A phenylalanine in a surface loop is the landmark of this site, with prolines close by in the loop and two tyrosines on neighboring strands. It belongs to a FimD/PapC C-terminal domain-containing protein from Klebsiella, and the chain used here may be one domain of it. FimD and PapC are outer-membrane ushers that help bacteria assemble pili. The binder is an antibody Fv, made of a VH and a VL domain. Nothing described here has been made or tested in a laboratory; the structures and the binding effects are all computed predictions.

Target: MKISYQARQGYPLLITVTGAAHPLPFGTEVHDASGRTVGYVGQGGQIYARVEQVRGVLTVRAGEQSCRLAYVLSNGQAETLEQLSLRCE

Starting design: VH: EVQLVESGGGLVQPGGSLRLSCAASGFTISSSWIHWVRQAPGKGLEWVGWILEMLGTTNYADSVKGRFTISADTSKNTAYLQMNSLRAEDTAVYYCARNASEKSPDSNGYLITVYWGQGTLVTVSS VL: DIQMTQSPSSLSASVGDRVTITCRASQDISYYLAWYQQKPGKAPKLLIYSASSLQSGVPSRFSGSGSGTDFTLTISSLQPEDFATYYCQQLYSDSWTFGQGTKVEIK

Backbone model:
Amino acid sequence: MKISYQARQGYPLLITVTGAAHPLPFGTEVHDASGRTVGYVGQGGQIYARVEQVRGVLTVRAGEQSCRLAYVLSNGQAETLEQLSLRCE
Amino acid sequence: EVQLVESGGGLVQPGGSLRLSCAASGFTISSSWIHWVRQAPGKGLEWVGWILEMLGTTNYADSVKGRFTISADTSKNTAYLQMNSLRAEDTAVYYCARNASEKSPDSNGYLITVYWGQGTLVTVSS
Amino acid sequence: DIQMTQSPSSLSASVGDRVTITCRASQDISYYLAWYQQKPGKAPKLLIYSASSLQSGVPSRFSGSGSGTDFTLTISSLQPEDFATYYCQQLYSDSWTFGQGTKVEIK
Repeated sequence: MKISYQARQGYPLLITVTGAAHPLPFGTEVHDASGRTVGYVGQGGQIYARVEQVRGVLTVRAGEQSCRLAYVLSNGQAETLEQLSLRCE
Repeated sequence: EVQLVESGGGLVQPGGSLRLSCAASGFTISSSWIHWVRQAPGKGLEWVGWILEMLGTTNYADSVKGRFTISADTSKNTAYLQMNSLRAEDTAVYYCARNASEKSPDSNGYLITVYWGQGTLVTVSS
Repeated sequence: DIQMTQSPSSLSASVGDRVTITCRASQDISYYLAWYQQKPGKAPKLLIYSASSLQSGVPSRFSGSGSGTDFTLTISSLQPEDFATYYCQQLYSDSWTFGQGTKVEIK
């Protein structure tokens, strides 16, 4: 028997991005290291994401602009939105 | 064609509850920010909150935090505003709205626009 | 929260006049600003997005300018159908805020 529940797992993040040449476009997909979509660029170039690991790398590609964001969570609480400021590399 | 249709408004007593619906067509709500905005009679526009369903993320204005809950049912492409502990000052027309990013011929490449529903009236009165 | 301050709160003008409405943000919002027209009993109608981009179907007498903190909506030649209340809105933050509105009356 296969049991499958649509439950939200992982850690919700709000990321302020620094060091980007241009603001990241609204609605751009944010991918984890495996290439899975784990978030989106919100208004003002902030990123909303939900990640499964307490550390990792996120990638955002918009045309010629590419942004690599390395993160480490300080709290690691799944029900609390963690706010980070990450440098675009 | 993008459309948003609100429903569920009506007359409710203070302390009561009401659930509003925002039925969407022409886009998928799961990957969009769906906002609720209200307007009291004769007053300006007040943001209520948003949902980004795919991430299970919501945000609320301080005036409604703890009393209102935004949710979505992706199988019906519909967002909801659950309003509890209603007060007279919650009397308003409630709109749902969707952000969009559209390609533009100018040098920025993307522009942000907003689609609105027609609104549904909630009256909180004894 | 980003506060949006509109000026004036209301105005009266004659058909054909140039009308200017200003909106000031409490912080730099780049070009993430929209202008709306609202008539009684109707939902807000988007006029200008991204500070200066004219929405499809909006007459060219409407224009928007500015960036950063100071923004302007201009109606170059006021028409009778332009009687309405106008709102600015910041779209820099996902927690939207609106100006208080400017009521335009036609003499």

Residues are numbered sequentially along each chain. The landmark is target F26, and the tyrosines are Y40 and Y48. In the starting model, VH W33 lies across all three, as well as V41 and G42. VH E53 forms a salt bridge with target R8, VH L55 sits over G39, Y48 and A49, and VH N99 and S101 meet F26. VL contributes mostly around Q43, G44 and Y48.

Trial 1 makes three replacements: VH E53Y, VH S101R and VL W96Y. E53 holds R8 through its salt bridge and a backbone hydrogen bond. S101 touches F26 and hydrogen-bonds to its backbone, while W96 stacks against Q43 and hydrogen-bonds to it. The triple variant is predicted to bind more weakly, so the starting design remains the running best. Y53 keeps only the backbone bond to R8, R101 extends to G27, and Y96 loses its hydrogen bond as the whole binder resettles. A likely contributor is the loss of the negative charge facing R8, though the three changes can't be separated.

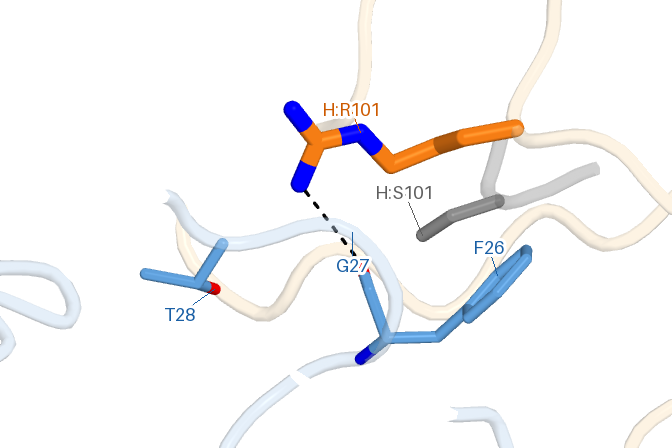
VH S101R near target F26, G27 and T28, with the old side chain in gray, the new one in orange and the target in blue. Throughout, dashed lines are the polar contacts of just the one model drawn; a bond that most other predictions lack is treated as absent in the text.

Trial 2 makes one replacement, VH L55V. L55 lies in CDR-H2 against G39, Y48 and A49, and its backbone hydrogen-bonds to R50. The variant outperforms the starting design in silico, and V55 is carried forward. Valine keeps Y48, A49 and the R50 bond but gives up G39; nearby, VH L52 now reaches Y48. Two hydrogen bonds to Q43, from VH N99 and VL W96, disappear, so the gain isn't a matter of more contacts. The shorter side chain probably fits this spot better.

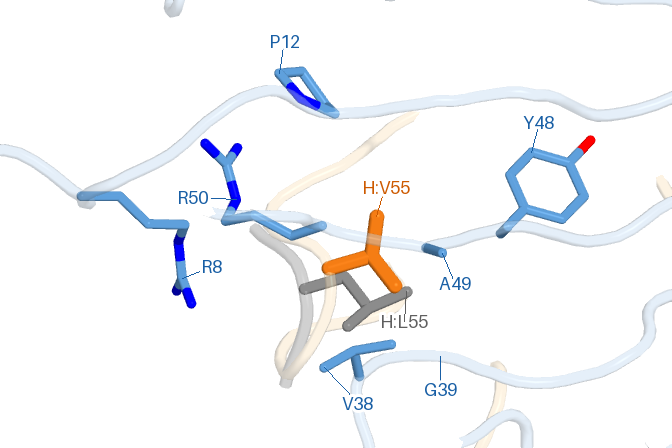
VH L55V beside target Y48, A49 and R50.

Trial 3 tests VH S31L. S31, in CDR-H1, rests against Y40. Set against the running best, the leucine variant is predicted to bind more weakly, and S31 stays. L31 still meets Y40 and gains no partner of its own. VH M54 picks up T37 and V38, but VH Y110 lets go of P25. Perhaps a larger, greasy side chain simply has nothing further to cover here.

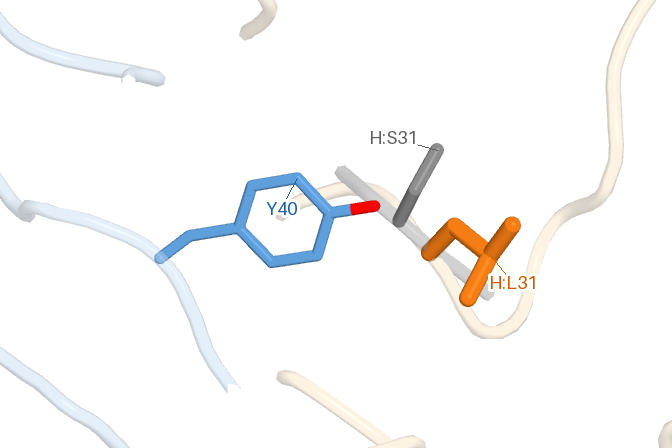
VH S31L next to target Y40.

Trial 4 combines VH S31I, VH M54F and VH V55S. S31 touches Y40; M54 also touches Y40 and hydrogen-bonds to R8 through its backbone; V55 covers Y48 and A49. In silico the combination underperforms the running best by a wide margin, and none of it is kept. F54 spreads over T37, V38, G39 and Y40, yet S55 loses Y48 and W33 loses V41. One plausible reason is that serine is too small and polar to replace valine's greasy contact with Y48, but the blame can't be divided among the three.

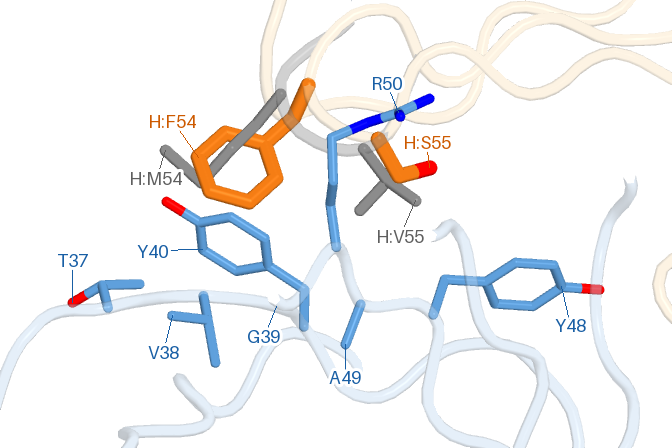
VH M54F and V55S near target Y40, Y48 and A49.

Trial 5 replaces the central tryptophan: VH W33V. W33 spans F26, Y40, V41, G42 and Y48. The variant is predicted to bind far more weakly, and W33 remains. The model can't place this variant reliably, so its new contacts can't be read. The likely reason is size: valine has no aromatic ring and can't cover so broad a patch.

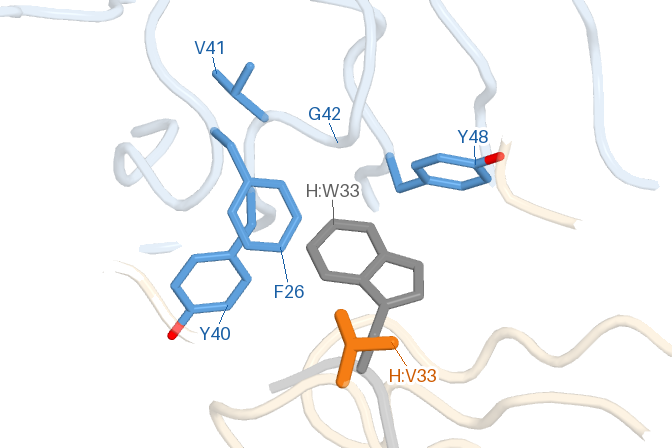
VH W33V laid onto the earlier design's pose, with target F26, Y40, V41, G42 and Y48.

Trial 6 pairs VH S32G with VH G56R. S32 has no lasting contact with the target, and G56 only grazes R8 and R50. Together they are predicted to bind more tightly than the running best, so both G32 and R56 are carried forward. G32 brushes Y40, while R56 lies along R50 despite their matching positive charges. S31 loosens from Y40, and E53 loses its backbone bond to R8. These contacts don't explain the improvement, and the pair leaves open which replacement matters.

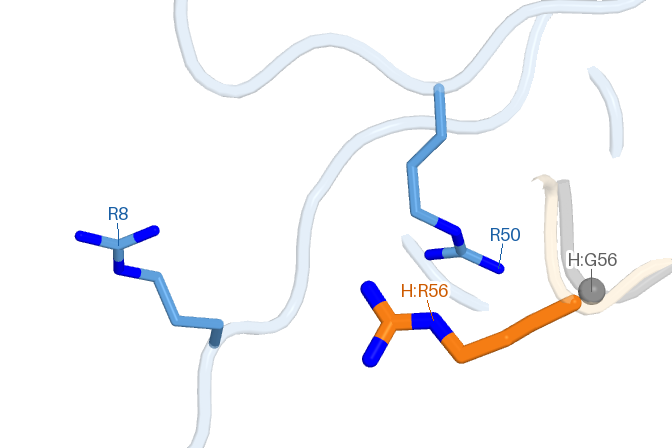
VH G56R beside target R8 and R50.

Trial 7 brings VH Y110K, VL Y92W and VL D94G. Y110 rests on P25, Y92 skims Q43 and G44, and D94 hydrogen-bonds to Y48. The triple variant underperforms the running best in silico and is dropped. K110 touches both P25 and F26, and W92 does no more than the old tyrosine. G94 has no side chain with which to hold Y48, which may account for part of the loss.

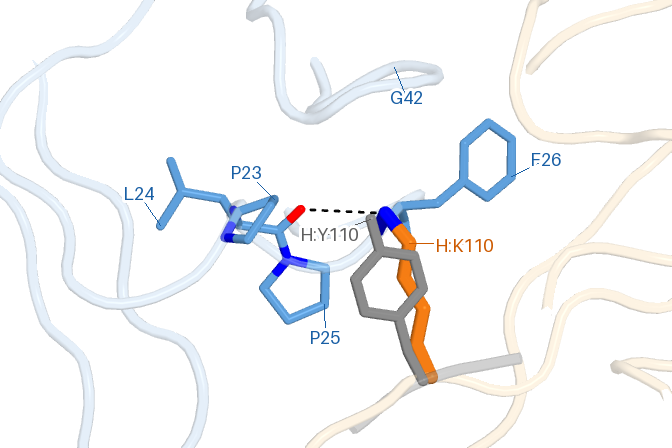
VH Y110K near target P25 and F26.

Trial 8 combines VH S31L, VH W50F and VH L52Y. S31 lightly touches Y40, while W50 and L52 both lean on Y48. The variant is predicted to bind far more weakly, and the running best is unchanged. L31 is no closer to Y40, Y52 keeps Y48, and F50 has no lasting contact at all. The binder moves, bringing VH T57 to Y48 but costing W33 its contact with V41. The smaller ring at position 50 may leave Y48 less well covered, although three changes are mixed here.

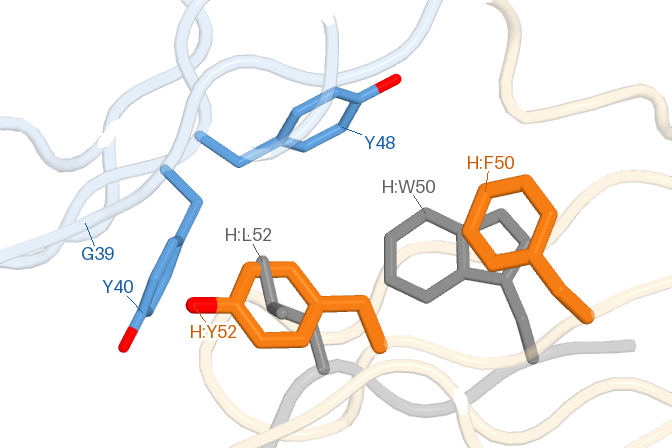
VH W50F and L52Y around target G39, Y40 and Y48.

Trial 9 joins VH W33F to VL D94E. W33 holds its five-residue patch, and D94 hydrogen-bonds to Y48. Measured against the running best, this pair is predicted to be a far weaker binder, so neither change is kept. F33 meets only F26, E94 merely grazes Q43, and VL L91 loses its backbone bond to Q43. Phenylalanine is aromatic but smaller than tryptophan, which fits the shrunken contact.

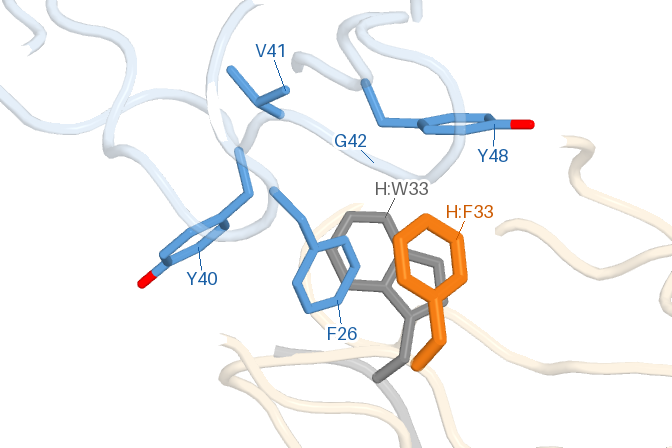
VH W33F with target F26, Y40, V41, G42 and Y48.

Trial 10 sets VH W33F beside a different partner, VH T113R. W33 has the same broad contact as before, and T113 has no steady one. Again the predicted binding is far weaker, and the running best stands. F33 keeps F26, G42 and Y48 but misses Y40 and V41, while R113 finds no partner. The smaller ring again seems the likelier cause, though T113R isn't tested alone.

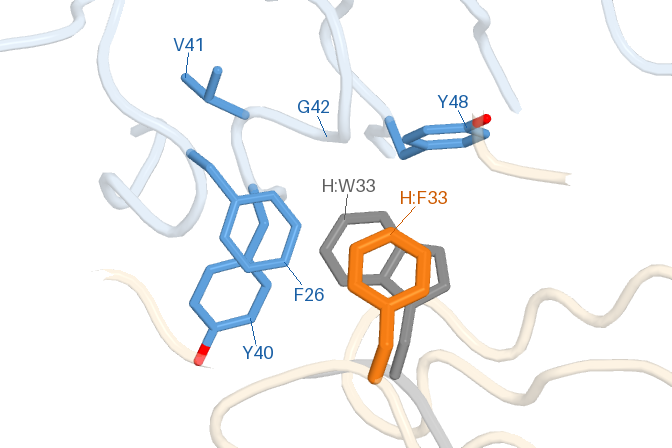
VH W33F, in the variant that also carries T113R, near target F26, Y40 and Y48.

Trial 11 tests VH G32M alone. G32 just brushes Y40. The methionine variant underperforms the running best by a large margin in silico, so glycine stays. M32 has no steady contact, even as S31 settles on Y40 and VL D94 comes up against G42. The contacts don't account for so large a drop; a long side chain may be poorly accommodated where glycine has none.

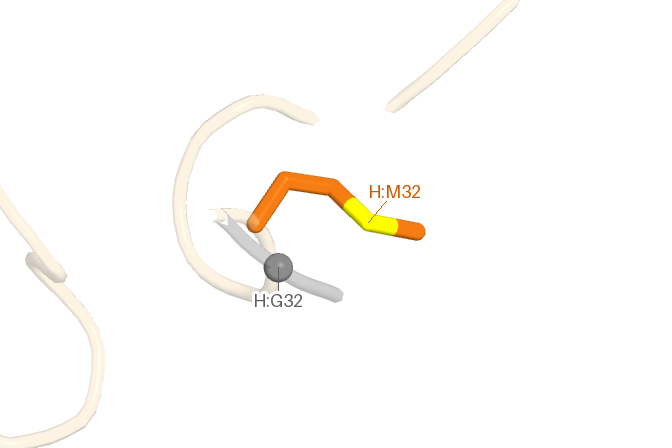
VH G32M, with no target residue close enough to be drawn.

Trial 12 returns to position 31 with VH S31V. S31 touches Y40 only lightly. The variant is predicted to bind more weakly, and serine is retained. V31 actually presses more firmly on Y40, so the contacts don't explain the result. Swapping a polar side chain for a greasy one may carry a cost that they don't show.

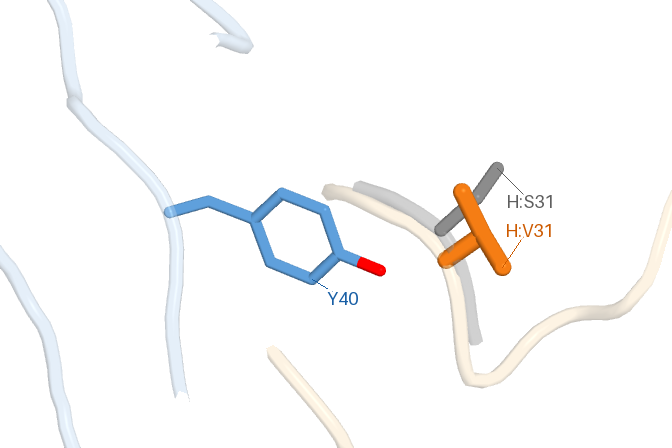
VH S31V next to target Y40.

Trial 13 makes a single change in CDR-H3, VH S101Y. S101 touches F26 and its side chain hydrogen-bonds to the F26 backbone. Tyrosine here is predicted to weaken binding greatly, and S101 stays. Y101 leaves F26 for G27 and T28. S31 gains a backbone bond to Y40, but Y110 loses P25 and L91 loses its backbone bond to Q43. The bulk of tyrosine probably can't fit where serine sits.

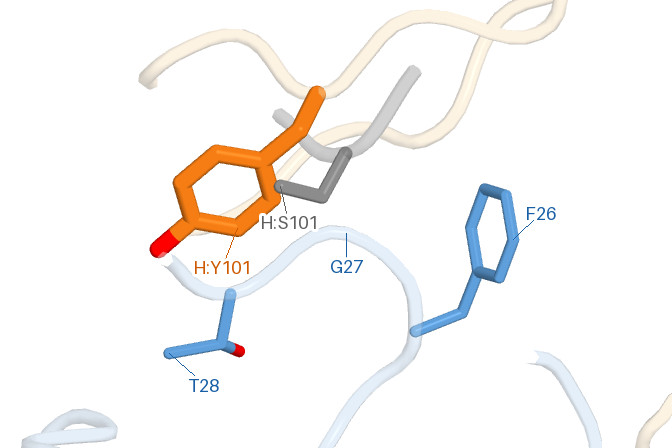
VH S101Y with the old binder laid onto the new pose, near target F26, G27 and T28.

Trial 14 pairs VH L52P with VL Y92F. L52 leans on Y48, and Y92 skims Q43 and G44. The pair is predicted to bind far more weakly, leaving the running best in place. Neither new residue can be placed with confidence, so the contacts offer no explanation. Proline's rigid backbone is a reasonable suspect, but the two changes aren't separated.

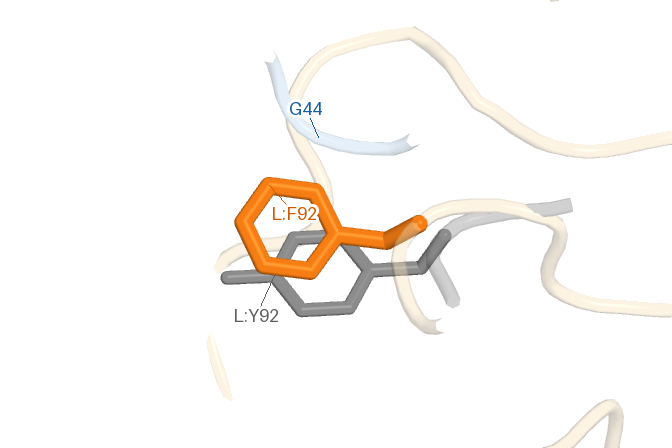
VL Y92F near target G44.

Trial 15 combines VH V55L with VL L91D. V55 covers P12, Y48 and A49 and hydrogen-bonds to R50 through its backbone; L91 has a backbone bond to Q43. In silico the pair falls far short of the running best, and both old residues remain. L55 gains G39 and R50 but drops P12. D91 touches Q43 and exchanges a backbone bond with G44, while the binder shifts and D94 loses Y48. Leucine's extra size may again be unwelcome, though the size of the drop can't be pinned on either change.

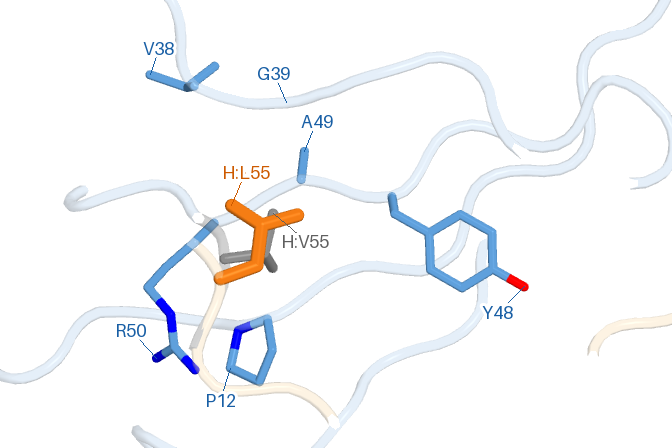
VH V55L around target P12, Y48, A49 and R50.

Trial 16 makes three replacements: VH R56G, VH N99H and VL W96M. R56 lies along like-charged R50, N99 touches F26 and hydrogen-bonds to Q43, and W96 only skims Q43. The combination outperforms the running best in silico, so all three are carried forward. H99 and M96 both rest against F26, joined by VH H35. W33 adds a side-chain hydrogen bond to the V41 backbone, and G32 a backbone bond to Y40, while S101 and Y110 leave the loop residues they held. Closer cover of greasy F26 is a plausible reason, but credit can't be split.

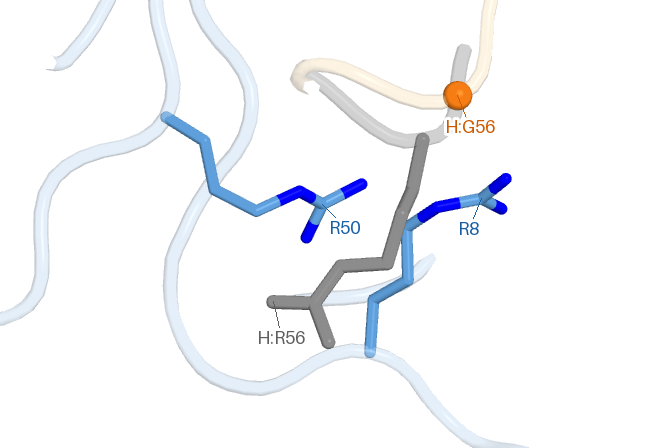
VH R56G near target R8 and R50.

The design from trial 16 is the overall best, and it is predicted to bind far more tightly than the start. It differs by S32G, L55V and N99H in VH and W96M in VL.

Final design: VH: EVQLVESGGGLVQPGGSLRLSCAASGFTISSGWIHWVRQAPGKGLEWVGWILEMVGTTNYADSVKGRFTISADTSKNTAYLQMNSLRAEDTAVYYCARHASEKSPDSNGYLITVYWGQGTLVTVSS VL: DIQMTQSPSSLSASVGDRVTITCRASQDISYYLAWYQQKPGKAPKLLIYSASSLQSGVPSRFSGSGSGTDFTLTISSLQPEDFATYYCQQLYSDSMTFGQGTKVEIK

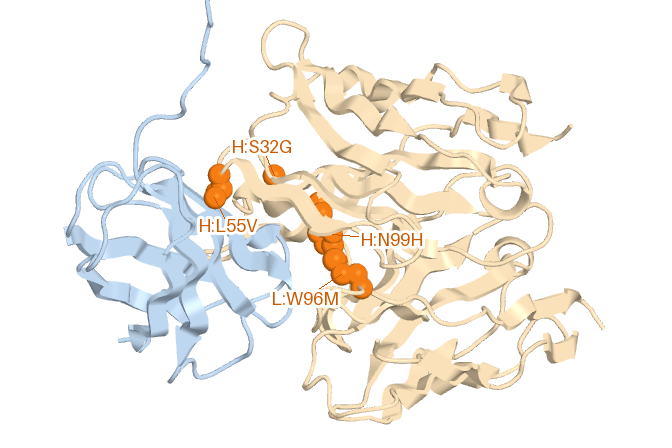
The whole final complex, with the target in pale blue, the binder in pale orange and the side chains that differ from the start as orange spheres.

What the predictions favor is a binder built around F26, Y40 and Y48. VH position 33 needs tryptophan's broad ring: valine alone is predicted to be far weaker, and phenylalanine does badly in both of its pairings. VH 55 favors valine, which beats leucine in a direct comparison, while serine appears only in a losing mixture. Around F26, histidine at VH 99 and methionine at VL 96 look promising, though they arrive together.

Small residues suit other positions. VH 31 favors serine, since leucine and valine each weaken predicted binding on their own. VH 32 favors glycine over methionine, and VH 101 serine over tyrosine. An acidic residue at VH 53 makes sense opposite R8, and VL D94 can hydrogen-bond to the target, but replacements at both were tried only in company. The same doubt covers VH W50 and L52, where keeping the original residue is the cautious choice.

The main things to avoid are shrinking the tryptophan at 33, adding bulk at 32 or 101, and adding grease at 31. Arginine at VH 56 remains unsettled: it enters with one improvement and leaves with another.